Student: The target is the alkaline proteinase inhibitor/outer membrane lipoprotein Omp19 domain-containing protein from Methylobacteriaceae.

Target sequence: MVATGRSSVVGSWNATDAAGSCKVSLSSTPSLDLYKASAAGCGNKDLAKVSAWDFRDGEVYLYQPGGTVTARLRQAGGGLEGALSKSGAQLSMAR

Starting minibinder: SGGSSSRVRALRKLIEQYRQQLINLDRNEDYLKRLKKKFAGSPNAALISDLLRVNADRMRRIRRRLRRVERRLAAAAAAGASASSSS

This is the structural model for those sequences.
Amino acid sequence: MVATGRSSVVGSWNATDAAGSCKVSLSSTPSLDLYKASAAGCGNKDLAKVSAWDFRDGEVYLYQPGGTVTARLRQAGGGLEGALSKSGAQLSMAR
Amino acid sequence: SGGSSSRVRALRKLIEQYRQQLINLDRNEDYLKRLKKKFAGSPNAALISDLLRVNADRMRRIRRRLRRVERRLAAAAAAGASASSSS
Repeated sequence: MVATGRSSVVGSWNATDAAGSCKVSLSSTPSLDLYKASAAGCGNKDLAKVSAWDFRDGEVYLYQPGGTVTARLRQAGGGLEGALSKSGAQLSMAR
Repeated sequence: SGGSSSRVRALRKLIEQYRQQLINLDRNEDYLKRLKKKFAGSPNAALISDLLRVNADRMRRIRRRLRRVERRLAAAAAAGASASSSS
């Protein structure tokens, strides 16, 4: 079966926000009702807590333990763009 | 075969994980309601309302998955009891 949308965003991303750049990995490994994710080297505290993700209506949702959404990201020009949920500040991910 | 007891243990572990996630999402709902009040009138309020909807959707999906795993546990326990008695 050919995966749609979700499989296209699986992989390693360079995330950039006001606190700098870091690596966010989106995996195809299931984790309960979501998929495993990880963040490394992030200055933003909420981004650093990202542990899971899901693909909903063409958008990427980044979750912390406990279900808090760090960001909702739309697909834009081969990258991902959105805002950090807590502050509304810009977050972008590229690879 | 020991597979029945191992499978039952794995299914019970999964059930506990789903139940814990429901507890977490219930707490997250309360957090999001407080955050919505904090950001009332700001551009961020619309996102927080959408996140409340996502949280509720996840709770519904997890409840459905939990019931399916509970049925699988019951079937696995029944199959193990049947296999034991036939040997």

Tutor: Every structure and every effect on binding here is a computational prediction, not a measurement.

Student: What does Leu25→Phe + Leu51→Arg do to the binder?

Tutor: It is predicted to weaken binding greatly, and no reliable pose emerges. Leu25 only grazes the target, but Leu51 rests on target Tyr61 and Val69, a hydrophobic patch that probably suits a charge poorly. The starting design stays.

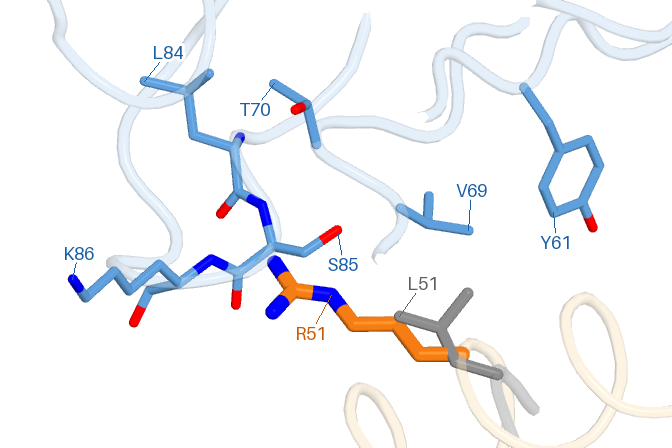
Leu51→Arg overlaid on the earlier pose near target Tyr61 and Val69, with the old side chain gray, the new one orange and target residues blue. Only one of the repeated predictions is pictured each time, with dashes for its possible hydrogen bonds; the discussion ignores those that don't recur across predictions.

Student: What about Val54→His + Ser82→Pro?

Tutor: This is predicted to be advantageous and becomes the best design so far. Val54, in the second helix, lies against target Arg56 and Tyr61; histidine keeps the Tyr61 contact and hydrogen-bonds to target Tyr63. Binder Phe39 also gains target Lys86 and Ser87, while binder Asp57 loses its salt bridge. Loop position 82 makes no lasting contact, so histidine is the likelier cause.

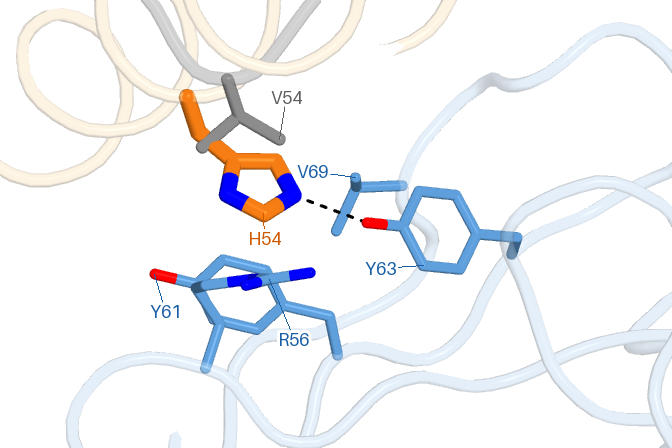
Val54→His among target Arg56, Tyr61 and Tyr63.

Student: And Asn44→Arg + Ile48→Tyr?

Tutor: The pair is predicted to be tolerated, without gain, so it is not kept. Arginine trades asparagine's hydrogen bond to the target's Ser85 backbone for bonds at Lys86 and Ser87, while Tyr48 bonds to Ser85. Lost packing by binder Phe39 and Leu47 may offset this.

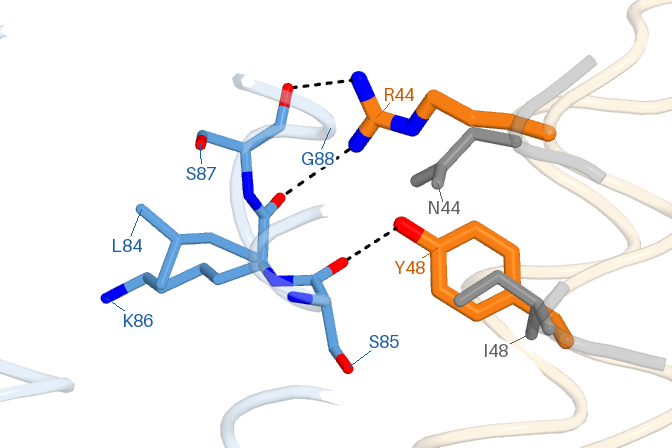
Asn44→Arg + Ile48→Tyr beside target Ser85, Lys86 and Ser87.

Student: How does Phe39→Ile + Arg65→Trp fare?

Tutor: It is predicted to be severely damaging. Phe39, in the first helix, reaches target Lys86 and Ser87, and Arg65 lies against target Asp33 while hydrogen-bonding to the Leu32 backbone. Neither replacement holds a contact, so both ends of the interface lose support.

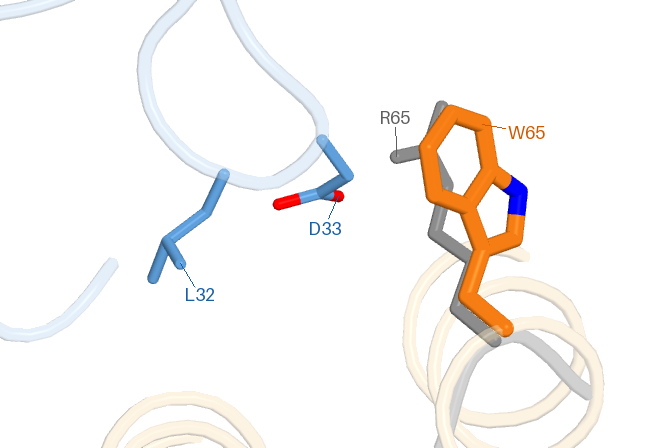
Arg65→Trp near target Leu32 and Asp33.

Student: What happens with Leu47→Tyr + Arg65→Lys?

Tutor: Binding is predicted to weaken. Tyrosine keeps leucine's contacts with target Arg72 and Ser85 and hydrogen-bonds to the serine, but binder Phe39 loses its grip. Lysine still touches target Asp33 without the Leu32 backbone bond, so charge alone may not replace arginine.

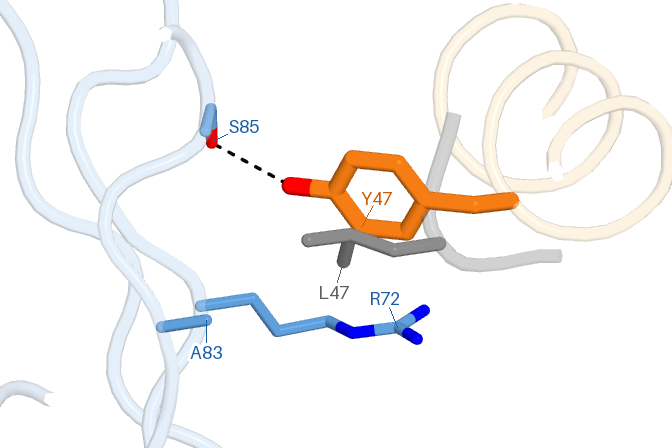
Leu47→Tyr beside target Arg72 and Ser85.

Student: And Leu14→Tyr + Ile62→Lys?

Tutor: These are predicted to be very damaging, leaving the pose uncertain. Leu14 only brushes target Leu32, and Ile62 sits against target Asp33. Lysine might seem a good partner for aspartate, but the original contacts cannot show which substitution is responsible.

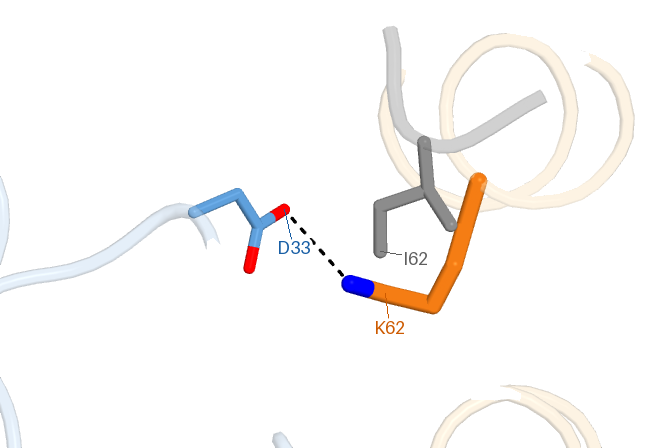
Ile62→Lys near target Asp33.

Student: What about Tyr31→Phe + Arg65→Trp?

Tutor: This is predicted to weaken binding. Tyr31 skims target Thr68 and Lys86, and phenylalanine settles against Lys86, but tryptophan again gives up arginine's contacts. The drop is smaller than with Phe39→Ile, hinting that Phe39 matters or that Phe31 compensates.

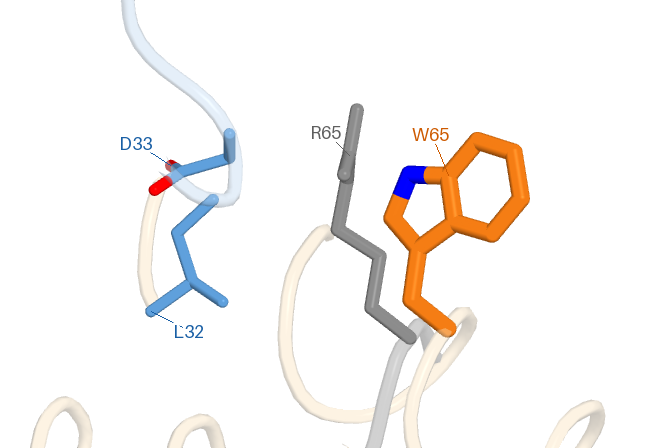
Arg65→Trp alongside target Leu32 and Asp33.

Student: What does Asn44→Asp + Arg65→Gln do?

Tutor: It is predicted to weaken binding sharply. Aspartate loses asparagine's hold on target Ser85 and Gly88, perhaps because it cannot donate a hydrogen bond as asparagine and arginine can. Glutamine touches target Asp33 but misses the Leu32 backbone.

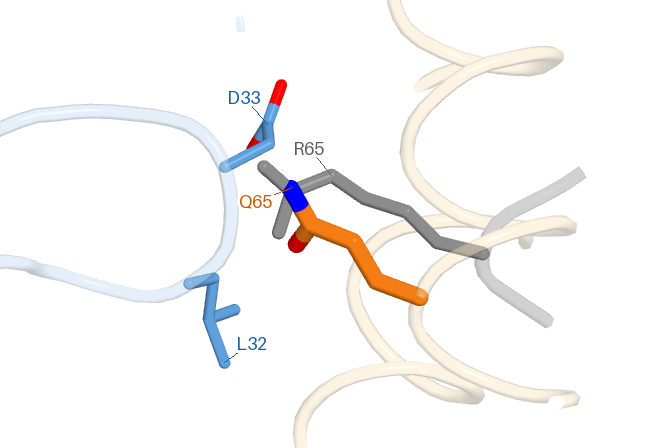
Arg65→Gln near target Leu32 and Asp33.

Student: And Tyr18→Val + Leu35→Phe?

Tutor: Together they are predicted to be highly damaging. Tyr18 covers target Leu32, which the short valine hardly reaches. Phe35 leans on target Lys86, which leucine only grazes, but binder Phe39 loses its contacts there, possibly through crowding.

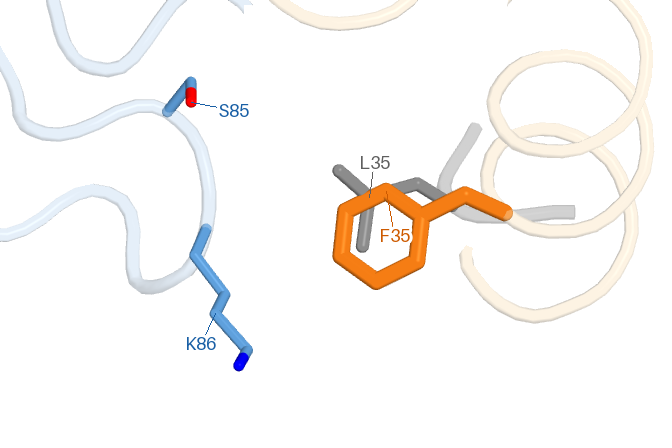
Leu35→Phe beside target Ser85 and Lys86.

Student: How about Asn24→Tyr + Arg58→Tyr?

Tutor: Binding is predicted to weaken drastically, with no dependable pose. Arg58 forms a salt bridge with target Asp33 and rests on Leu34, and tyrosine cannot supply that charge. A large ring may also fit poorly where Asn24 meets target Gly66.

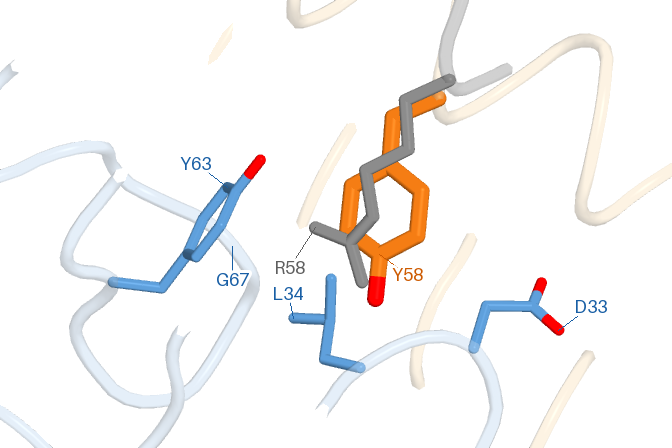
Arg58→Tyr near target Asp33, Leu34 and Tyr63.

Student: And Leu47→Pro + Arg61→Tyr?

Tutor: This step is predicted to be strongly damaging. Proline loses leucine's contacts with target Arg72 and Ser85 and may distort the second helix. Binder position 61 moves from target Arg56 to Asp33, removing a pairing of like charges, but any benefit is outweighed.

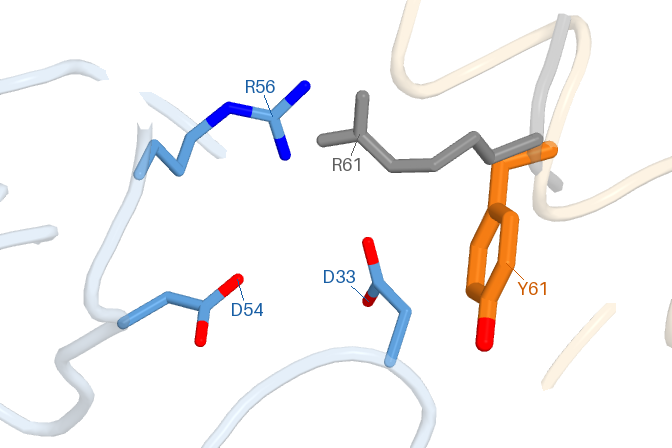
Arg61→Tyr near target Asp33, Asp54 and Arg56.

Student: What about Gln21→Ile + Asn28→Val?

Tutor: They are predicted to strengthen binding, and both join the best design so far. On the first helix, isoleucine nestles against target Leu32, which glutamine only brushes. Valine swaps asparagine's hydrogen bond to target Thr68 for packing against Gly67 and Thr68. Nonpolar contact seems to suit these loops, though neither substitution can be credited alone.

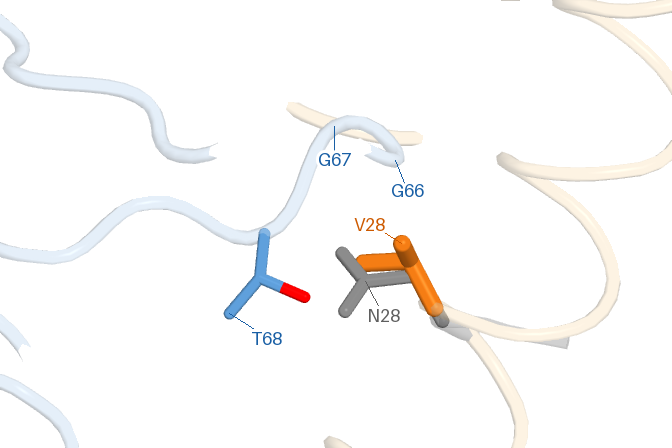
Asn28→Val beside target Gly67 and Thr68.

Student: How does Ile48→Tyr + Val69→Thr compare with that?

Tutor: It is predicted to be neutral and is not kept. Unlike isoleucine, tyrosine packs against target Ser85 and bonds to its backbone, but binder Asn44 shifts its own bond from there to target Gly88. Binder position 69 makes no lasting contact either way.

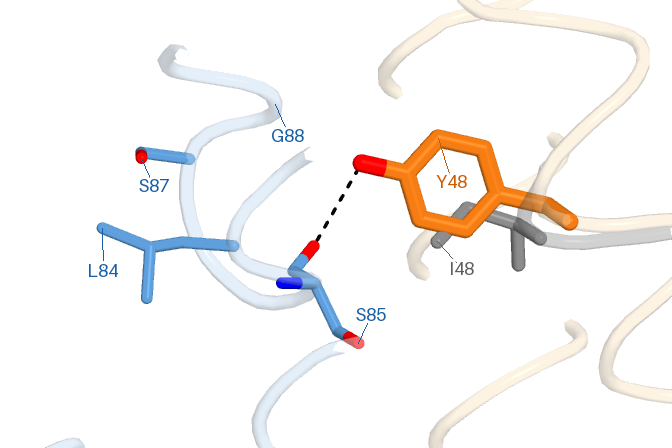
Ile48→Tyr near target Ser85 and Gly88.

Student: And Asn24→Asp + Ala46→Gln?

Tutor: Both are predicted to be tolerated, leaving the best design so far unchanged. Aspartate meets target Gly66 as asparagine does, probably because their shapes match. Binder position 46 stays out of the interface.

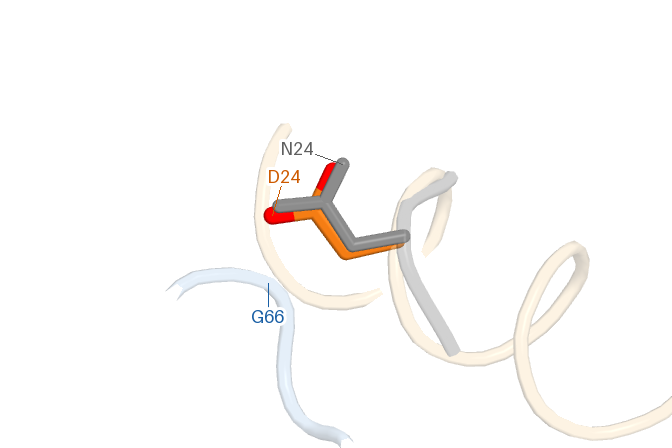
Asn24→Asp beside target Gly66.

Student: What does Leu47→Val + Arg58→Asn do?

Tutor: It is predicted to be severely damaging, with no trustworthy pose. Valine may be too short to reach target Arg72, and asparagine cannot reproduce the salt bridge to target Asp33. Both steps that replace Arg58 lose a clear pose, suggesting that it is an anchor.

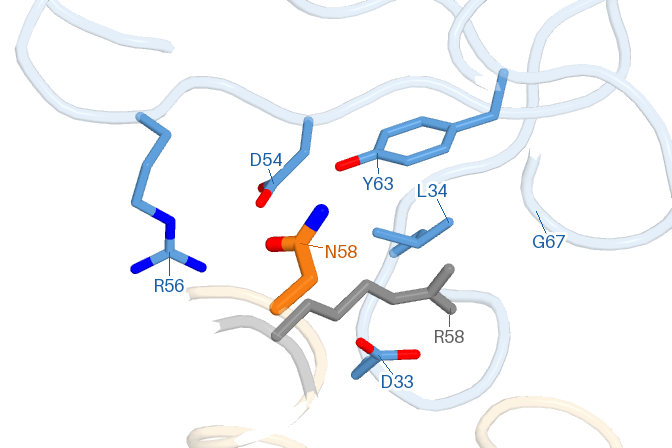
Arg58→Asn overlaid on the earlier pose near target Asp33 and Leu34.

Student: And Asn24→Asp + Ile48→Tyr?

Tutor: Predicted binding is essentially unchanged, so neither is kept. Asp24 still meets target Gly66. Tyr48 again bonds to the target's Ser85 backbone while binder Asn44 loses that bond, apparently exchanging one contact for another.

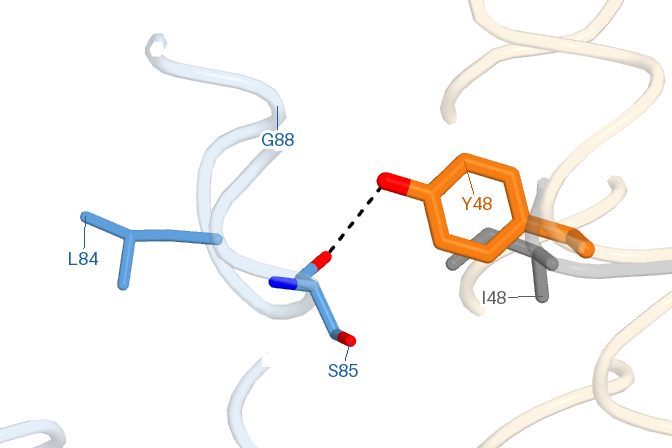
Ile48→Tyr beside target Leu84, Ser85 and Gly88.

Student: Which design is best overall?

Tutor: The one carrying Gln21→Ile + Asn28→Val + Val54→His + Ser82→Pro. It has a confidently modelled interface and is predicted to bind better than the start.

Final sequence: SGGSSSRVRALRKLIEQYRQILINLDRVEDYLKRLKKKFAGSPNAALISDLLRHNADRMRRIRRRLRRVERRLAAAAAAGAPASSSS

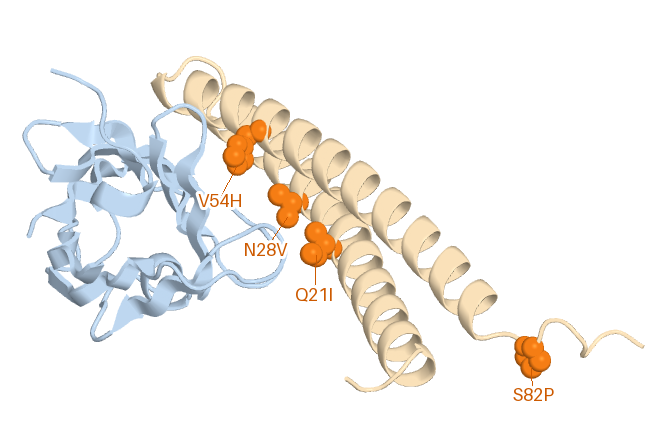
The final complex, with the target pale blue, the binder pale orange and side chains that differ from the start as orange spheres.

Student: What does this target want from a binder?

Tutor: With the caution that every substitution comes paired, the predictions favor hydrophobic cover from the binder's first helix: Tyr18 and Ile21 on target Leu32, Val28 on target Gly67 and Thr68, and Phe39 on target Lys86 and Ser87.

From the second helix, they favor a hydrogen-bond donor at 44 for the target loop around Ser85, Leu47 and Asp50 at target Arg72, and Leu51 on target Tyr61 and Val69. His54 supplies a polar ring for target Tyr61 and Tyr63, while Arg58, Ile62 and Arg65 surround target Asp33.

They disfavor replacing Arg58 or Arg65, putting charge at 51 or 62, shrinking Tyr18 or Phe39, and placing aspartate at 44 or proline at 47. Extra hydrogen bonds around target Ser85 bring no predicted gain when existing contacts are lost in exchange.